The target is a flavodoxin domain-containing protein from Coriobacteriales.

Target sequence: MDAAVVYCSQTGSAKTYASWMAEELGCTPEPLDNIETVAANAELVVFVSWFHAASLKGAKRFQAYMAEHPEKRYAVVAVGATPMPCDLWPASEHEEAFRRSFPADQYADLPWVYCRGGFHFERLGTMDKMAMRIYFKMLEGEIKRGNKREQISLDGMRKGFDGCNRAYLEPLLEQLGVRR

Starting antibody Fv, numbered sequentially along each chain: VH: QVQLTESGPGLVAPSQSLSITCTVSGFSLTSSLVHWVRQPPGKGLEWLVVIFSNDKTQYNSALKSRLSISKDNSKSQVFLKMNSLQTDDTAMYYCARLTSDVYWGQGTTLTVSS VL: DIELTQSPATLSVTPGDSVSLSCRASQSVLHDLHWYQQKSHESPRLLIKYADILESGIPSRFSGSGSGTDFTLSINSVETEDFGMYFCQQMNEYPKTFGGGTKLEIK

Here is the predicted structure of the unmutated complex.
């Protein structure tokens, strides 16, 4: 099956997952901007992107491509900073976030997976650093009110983390029939 | 069953060229990748090169000037060529599919000797 | 290139001993570190993928741990068929480098 992997990322986790996904499909990862050329002969197109401001970056561009080429198969890898599903972060929250970009009334059958990425404050631009300092102050207030999730989030973001794990792609690979 | 099988010349003189073939079955070269890895006798494994479904490649930078890789999708064959052989190129040569599913060929021995 | 350093180079044990083998990466490979067993005149056999996931068909006495730069393969109660070479490999980036190996031999 000819496949293409397109991604949105400046640096970091989404490109890492795109590289891993492309290896599993035997191809190379390409920027989303090149989708018309890269996916021209592909039967399967996988979009790898990250959550920014509650939506997947580039989702509208990918949706436009899907609408123009309804005969192809599609899948999405959604990269975010929140932990993989657990008691404090249930899987329904990841799905809610995904469905803001891919509403269930149009995309119920679209295969997708959530993958935890990384966060590094020191790599942010000046404006983003300033916004994050304000956000850290807000979290400190919530922590004083006893909120466990906010404590874990603040500790993780201050320390920085690389949460990428190639194994997080396995559920999508099974859904796509790539593994036998 | 996924299988990879290497075949090559066995013995080659120094300064000559190596040409070895990996024949694959159980998957298509139009939708998968293939690696080459070598292992000198009694030593560790050295990654050499990968070819992707779209014919893009990544080479071990230390060997790039002497290596080339190509394939024939219709014959399910991947070809490794290495120029200017020296005695320290003596090794077992493997082709492998190294994704989250791992498959290795049996290997083929190359001896470079006068 | 990411360098993988395995230690010890040789480990001499008797059957029934429990052992740990170390693999250290020169930079983070996240969880994309895999362990192989290789017996004489055979191809490498995958034991552990993604640092700590046991490959299907591999005995449960094998386990892996670690992330980032420091990784461990553990064998609880070594059996006679376990003697041989053990290699780690990172799959995080090209080139897909291997460690130099640890020889597990009978004491």
């Amino acid at each position: 099956m000819d496949a293409a992997v397109v991604y949105c990322s400046q640096t970091g986790s989404a490109k890492t997952y795109a590289s891993w996904m492309a290896e599993e499909l035997g191809c190379t990862p390409e920027p989303l901007d090149n989708i018309e050329t890269v996916a021209a002969n592909a039967e399967l197109v996988v979009f790898v992107s990250w959550f920014h401001a509650a939506s997947l970056k580039g989702a509208k561009r990918f949706q436009a491509y899907m609408a123009e080429h309804p005969e192809k198969r599609y899948a999405v890898v959604a990269v975010g900073a929140t932990p993989m599903p657990c008691d404090l972060w249930p899987a329904s929250e990841h799905e809610e976030a995904f469905r803001r970009s891919f509403p269930a009334d149009q995309y119920a059958d679209l295969p997708w997976v959530y993958c935890r990425g990384g966060f590094h404050f020191e790599r942010l631009g000046t404006m983003d650093k300033m916004a994050m300092r304000i956000y850290f102050k807000m979290l400190e207030g919530e922590i004083k009110r006893g909120n466990k999730r906010e404590q874990i989030s603040l500790d993780g973001m201050r320390k920085g983390f690389d949460g990428c794990n190639r194994a997080y792609l396995e559920p999508l690979l099974e859904q796509l029939g790539v593994r036998r | 069953q996924v299988q990879l099988t290497e075949s090559g010349p066995g013995l080659v003189a120094p300064s000559q060229s190596l040409s070895i073939t990996c024949t694959v079955s159980g998957f298509s070269l139009t939708s998968s990748l293939v690696h080459w890895v070598r292992q000198p006798p009694g030593k560790g494994l050295e990654w050499l090169v990968v070819i992707f479904s779209n014919d893009k490649t990544q080479y071990n930078s230390a060997l790039k000037s002497r290596l080339s890789i190509s394939k024939d999708n219709s014959k399910s064959q991947v070809f490794l060529k290495m120029n200017s052989l020296q005695t320290d190129d003596t090794a077992m040569y493997y082709c492998a599919r190294l994704t989250s599913d791992v498959y290795w060929g049996q290997g083929t021995t190359l001896t470079v000797s006068s | 290139d990411i360098e993988l350093t395995q230690s010890p180079a040789t480990l001499s044990v008797t059957p029934g001993d429990s052992v740990s083998l170390s693999c250290r990466a020169s930079q983070s490979v996240l969880h994309d570190l895999h362990w192989y067993q290789q017996k004489s005149h055979e191809s490498p056999r995958l034991l552990i993928k993604y640092a700590d996931i046991l490959e299907s068909g591999i005995p449960s006495r094998f386990s892996g741990s670690g992330s980032g730069t420091d990784f461990t393969l553990s064998i609880n109660s070594v059996e006679t068929e376990d003697f041989g070479m053990y290699f780690c490999q990172q799959m995080n980036e090209y080139p897909k480098t291997f460690g130099g190996g640890t020889k597990l031999e009978i004491k």

All structures and binding outcomes here are computed predictions, and none has been tested by experiment.

## Light-chain Y94→L

What does light-chain Y94→L, in CDR-L3, do to predicted affinity? It reduces it. Tyrosine lies against E23, on a target helix, and hydrogen-bonds to it. Leucine has no donor for that carboxylate and only grazes it, while light-chain Y50 also loses its packing against target E170. A hydrophobic side chain alone seems a poor partner for this glutamate. The starting design remains the running best.

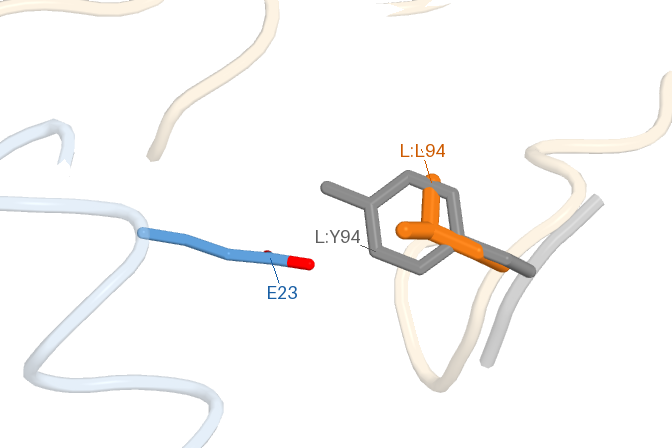
Light-chain Y94→L beside target E23, with the old side chain in gray, the new one in orange and target residues in blue. Only one of the repeated predictions is pictured each time, with dashes for its possible hydrogen bonds; some don't hold up in repeat predictions, and the text doesn't count them.

## Heavy-chain T99→V

Does heavy-chain T99→V, in CDR-H3, improve modelled binding, or is it a liability? It is a severe liability. Threonine rests on target E24, and valine rests on both E23 and E24, so lost contact does not explain the drop. The two side chains are nearly the same shape, which suggests that a hydroxyl suits these acidic neighbours better than a methyl group. T99 stays.

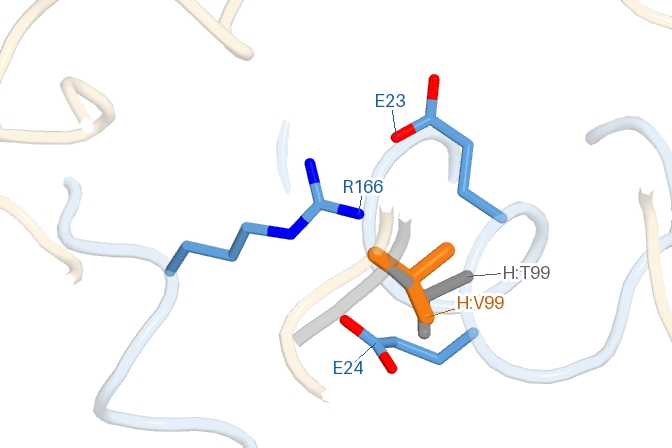
Heavy-chain T99→V with target E23, E24 and R166.

## Light-chain L30→W

Would light-chain L30→W, in CDR-L1, be expected to disrupt binding? Yes, it weakens it. Leucine sits against target W20 and the loop residues D162 and C164, and tryptophan touches the same residues. The contacts offer no clear cause, though the larger ring may fit less comfortably without reaching a new partner. Leucine is kept.

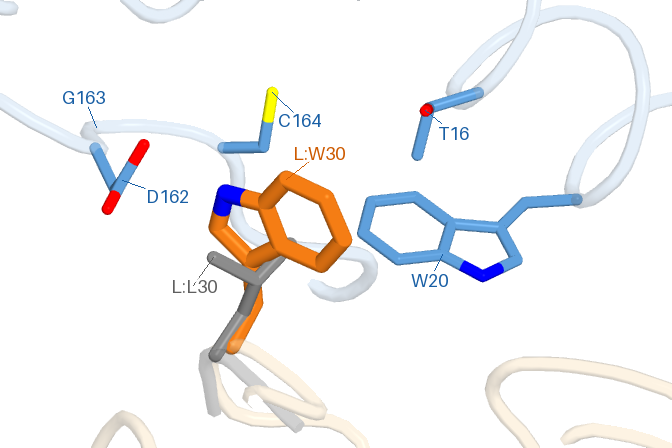
Light-chain L30→W with target W20, D162 and C164.

## Light-chain H31→P

Does computed binding rise after light-chain H31→P, in CDR-L1? No, it falls sharply. Both histidine and proline lean on target N165, although the candidate loses the packing of light-chain Y50 on target E170. Proline restricts the backbone and removes its amide hydrogen, so it may distort the loop that presents light-chain L30 and D32. The running best is unchanged.

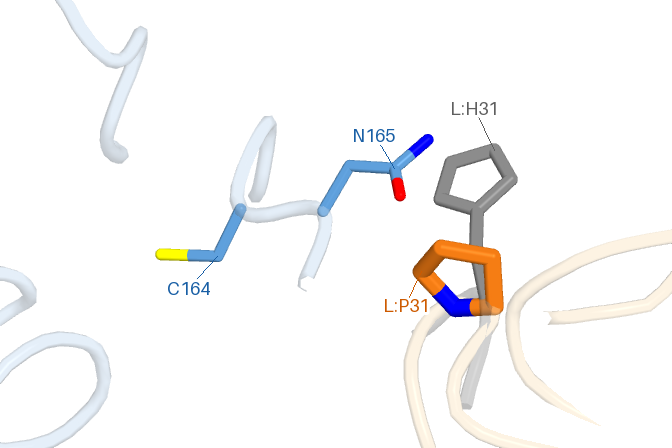
Light-chain H31→P with target C164 and N165.

## Heavy-chain T99→Y

How does heavy-chain T99→Y affect predicted affinity? It greatly reduces it. Where threonine nestles against target E24, tyrosine leaves the complex with no reliable binding pose. It has a hydroxyl, but at the end of a bulky ring. Taken with the valine result, this suggests that the position needs to be both small and polar, and threonine is retained.

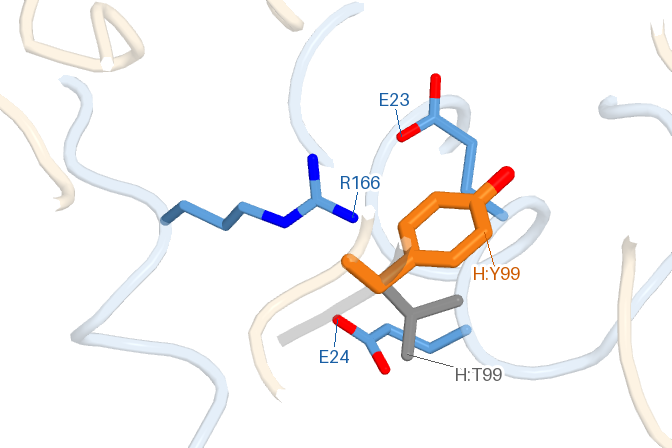
Heavy-chain T99→Y with target E23, E24 and R166.

## Light-chain Y94→S

Is light-chain Y94→S a help or a liability for modelled binding? It is a liability. Serine makes no lasting contact with the target, giving up both the hydrogen bond and the packing on target E23. Its hydroxyl is probably too close to the backbone to reach the glutamate. The candidate is set aside.

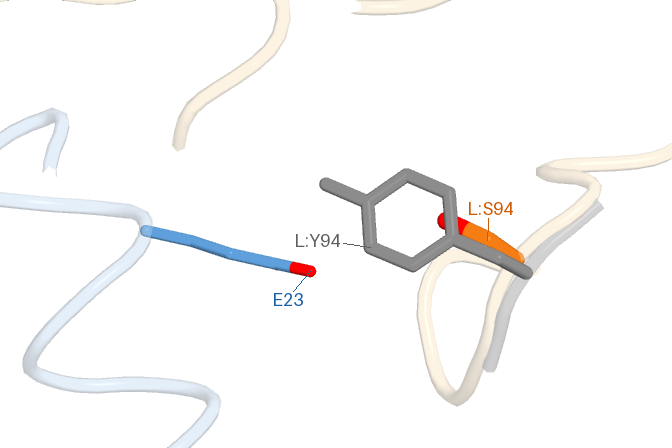
Light-chain Y94→S beside target E23.

## Heavy-chain L33→R

Would heavy-chain L33→R, in CDR-H1, disrupt predicted binding? Yes, severely. Leucine fits against target E23 and G26, where the helix gives way to a loop. Arginine could in principle pair with the glutamate, but the candidate has no dependable pose. A long, charged side chain probably cannot be accommodated so close to the target's backbone. L33 stays.

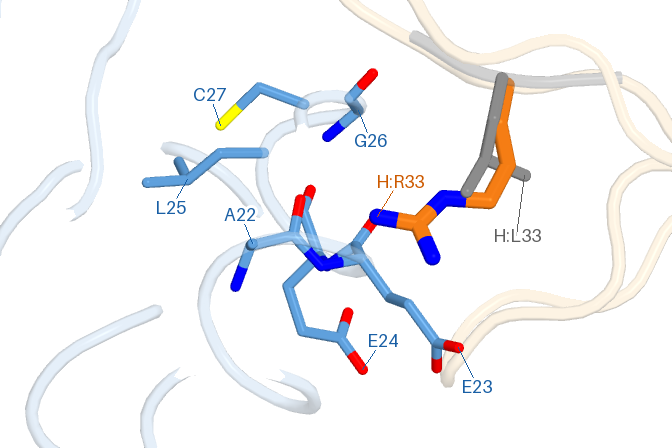
Heavy-chain L33→R, laid onto the earlier design's pose, with target residues A22 through C27.

## Light-chain D32→K

Does computed binding rise after light-chain D32→K, in CDR-L1? No, it drops steeply. Aspartate forms a salt bridge with target R166 and a hydrogen bond with target W20, and lies against both. With lysine, the placement of the antibody becomes uncertain. The likely cause is that the substitution removes an acceptor for the tryptophan's NH and sets a positive charge against arginine. Aspartate is kept.

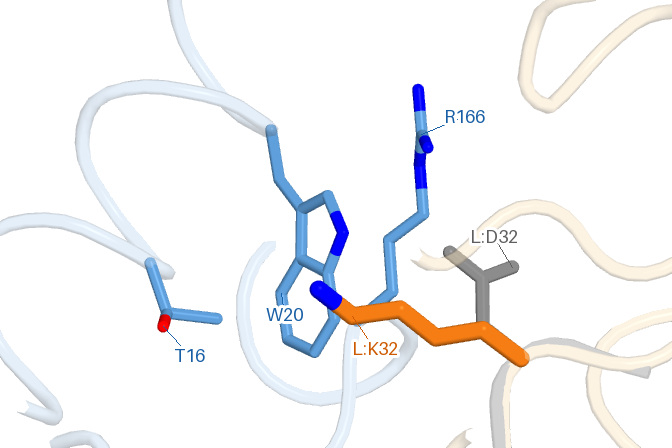
Light-chain D32→K, laid onto the earlier design's pose, with target T16, W20 and R166.

## Light-chain Y50→M

What does light-chain Y50→M, in CDR-L2, do to predicted affinity? It raises it. Tyrosine covers R166, A167 and E170 on a target helix and hydrogen-bonds to E170. Methionine keeps only the packing on R166 and A167, but light-chain K49, in the framework, is no longer close to the like charge of target R179. Relief of that repulsion, or a better fit of the flexible side chain, may outweigh the lost hydrogen bond. This candidate becomes the running best.

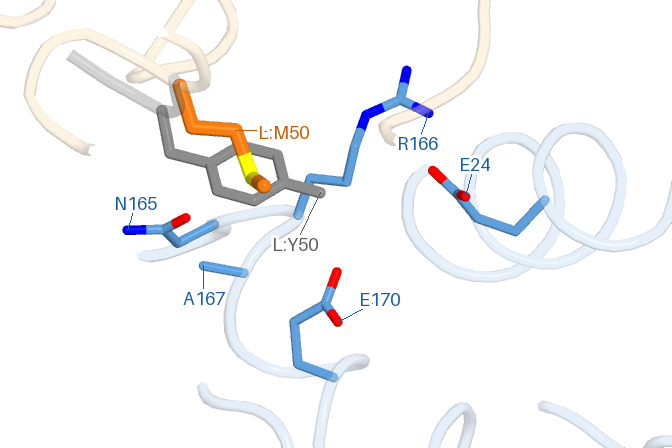
Light-chain Y50→M with target R166, A167 and E170.

## Heavy-chain T30→K

Does heavy-chain T30→K, in CDR-H1, improve modelled binding, or is it a liability? Neither; it is about neutral. In the running best, threonine hydrogen-bonds to D2 at the target's N-terminus. Lysine only brushes that aspartate and forms no salt bridge. The hydrogen bond may be worth little, or a loose attraction between the charges may make up for it. The running best keeps M50 on the light chain and T30 on the heavy chain.

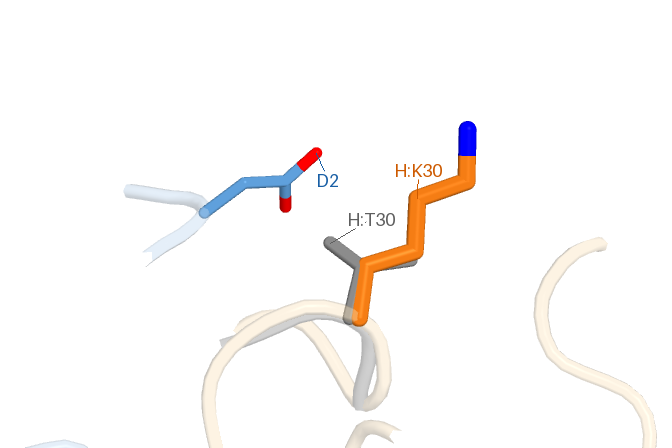
Heavy-chain T30→K beside target D2.

## Heavy-chain F52→M

Would heavy-chain F52→M, in CDR-H2, be expected to disrupt binding? Yes, binding suffers. Phenylalanine lies against the target loop at C27 and T28, whereas methionine merely skims G26, C27 and T28. Light-chain L30 also loses contact with target D162. A broad, rigid ring appears to cover this loop better than a slender chain, and F52 is retained.

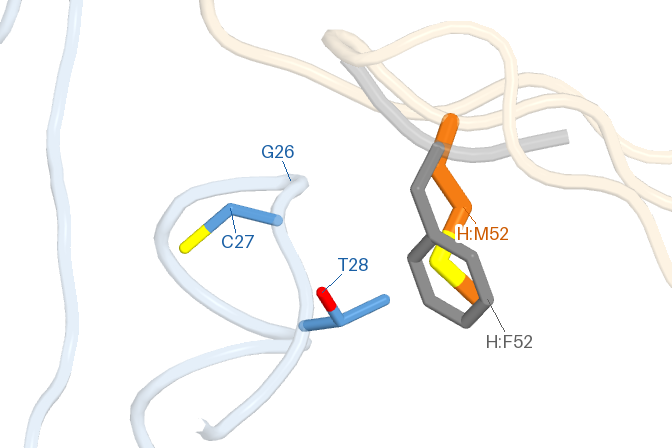
Heavy-chain F52→M with target G26, C27 and T28.

## Heavy-chain L33→Y

Does computed binding rise after heavy-chain L33→Y? No, it falls a long way. Tyrosine keeps leucine's contacts with target E23 and G26, and adds packing on C27 and a hydrogen bond to its backbone. Its heavy-chain neighbours pay for this: F52 loses target C27, K56 loses its packing on target T28, and S53 loses its backbone-to-backbone hydrogen bond with target G26. The ring seems to wedge CDR-H2 away from the loop, so leucine stays.

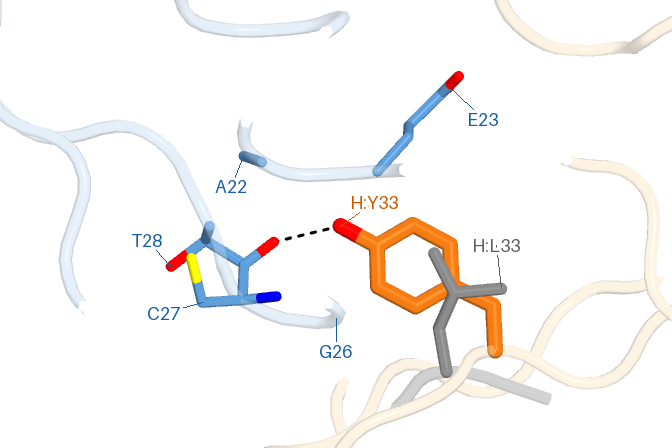
Heavy-chain L33→Y with target E23, G26, C27 and T28.

## Light-chain Y94→R

What happens to predicted affinity with light-chain Y94→R? It is reduced. Arginine makes a salt bridge with target E23 in place of tyrosine's hydrogen bond and packing. Light-chain K96 already pairs with that glutamate, so a second positive charge may add little. Leucine, serine and arginine all lack the close packing, which suggests that tyrosine's value lies in supplying a ring and a donor together. It is kept.

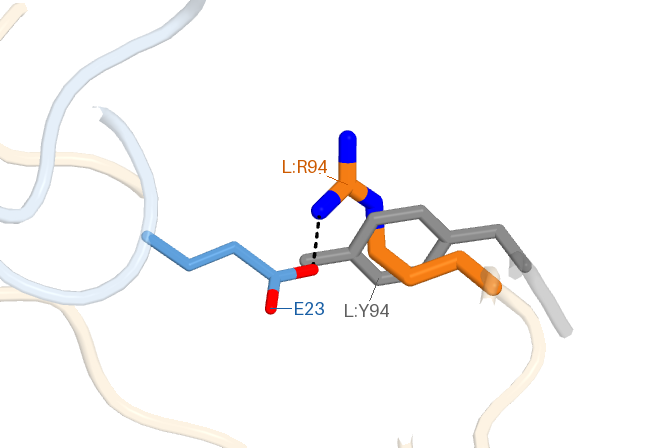
Light-chain Y94→R beside target E23.

## Heavy-chain L33→N

Is heavy-chain L33→N an improvement or a liability for modelled binding? It is a major liability. Asparagine is close to leucine in size, yet the packing on target E23 and G26 gives way to a complex with no trustworthy pose. Bulk therefore seems unlikely to be the only constraint. Together with arginine and tyrosine, this points to a need for a compact, nonpolar side chain. The running best is unchanged.

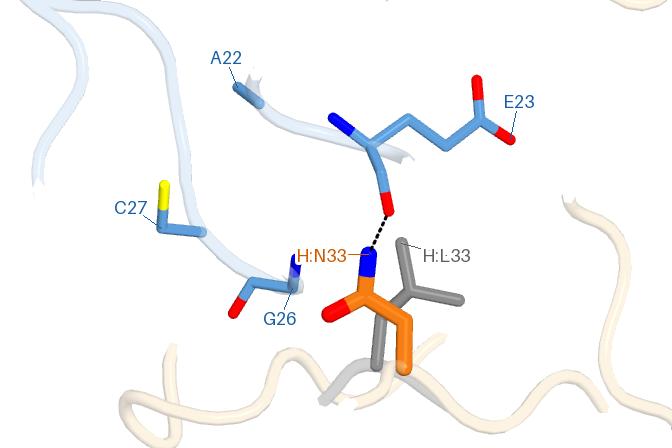
Heavy-chain L33→N with target A22, E23, G26 and C27.

## Heavy-chain S32→M

Would heavy-chain S32→M, in CDR-H1, disrupt predicted binding? No, it enhances it. Serine hardly reaches target L25 and G26, while methionine settles against G26. Glycine leaves its backbone exposed, and the longer side chain plausibly fills spare room over it. The gain comes despite the loss of a hydrogen bond between heavy-chain S100 and target E170. The substitution joins light-chain Y50→M in the running best.

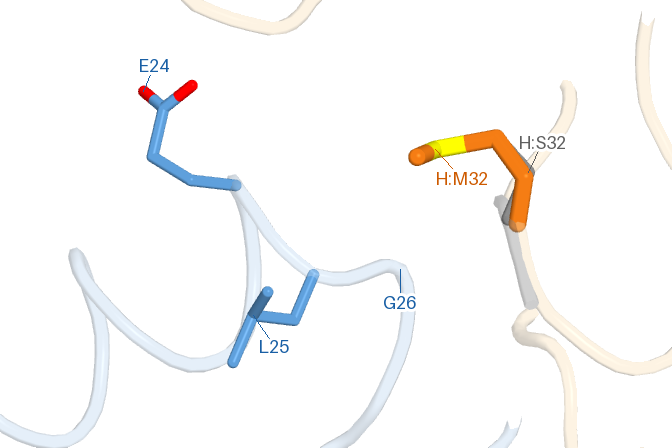
Heavy-chain S32→M with target E24, L25 and G26.

## Light-chain I53→W

Does computed binding rise after light-chain I53→W, in CDR-L2? No, it stays about level. Isoleucine makes only glancing contact with target A167, and tryptophan lies against both A167 and E170. However, heavy-chain S100 loses its hydrogen bond to target R179, and the two effects may cancel. The substitution is not carried forward.

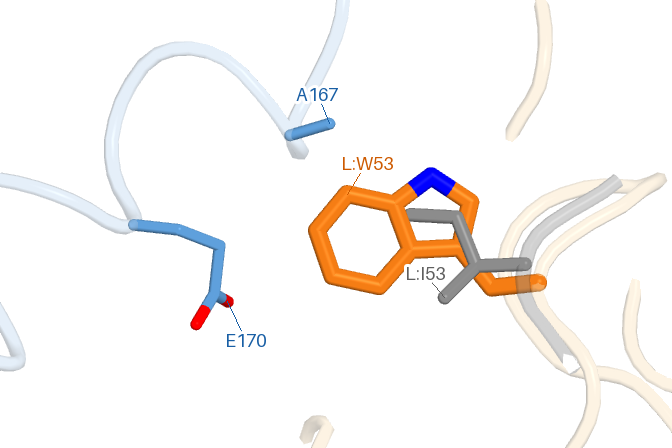
Light-chain I53→W with target A167 and E170.

## The final design

The best design overall carries light-chain Y50→M and heavy-chain S32→M. It is predicted to bind far better than the starting antibody, with a confidently modelled interface.

Final sequences: VH: QVQLTESGPGLVAPSQSLSITCTVSGFSLTSMLVHWVRQPPGKGLEWLVVIFSNDKTQYNSALKSRLSISKDNSKSQVFLKMNSLQTDDTAMYYCARLTSDVYWGQGTTLTVSS VL: DIELTQSPATLSVTPGDSVSLSCRASQSVLHDLHWYQQKSHESPRLLIKMADILESGIPSRFSGSGSGTDFTLSINSVETEDFGMYFCQQMNEYPKTFGGGTKLEIK

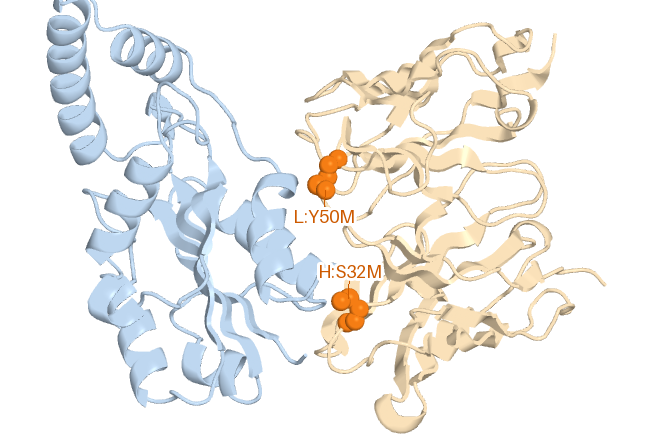
The whole final complex, with the target in pale blue, the binder in pale orange and the side chains that differ from the start as orange spheres.

## What this target wants from a binder

Along the target loop from G26 to E30, the predictions favor close, well-fitted packing from the heavy chain: methionine at 32, compact nonpolar leucine at 33 and an aromatic ring at 52. Heavy-chain S53 and N54 add hydrogen bonds and K56 a salt bridge, though these were not varied.

At the acidic pair E23 and E24, the predictions favor a small polar threonine at heavy-chain 99 and a tyrosine at light-chain 94 that both packs and donates a hydrogen bond. Light-chain K96 pairs with target E23, while heavy-chain S100 hydrogen-bonds to target E24 and heavy-chain D101 pairs with target R179.

Around target W20 and R166, the favored light chain has aspartate at 32, leucine at 30, histidine rather than proline at 31, and flexible, nonpolar methionine at 50. Heavy-chain 30 and light-chain 53 tolerate the substitutions tried, without gain.

The predictions argue against a positive charge facing target R166, extra bulk at heavy-chain 33 or 99 or light-chain 30, and a polar side chain at heavy-chain 33. They also warn against a new contact that costs the neighbouring residues theirs along the target loop.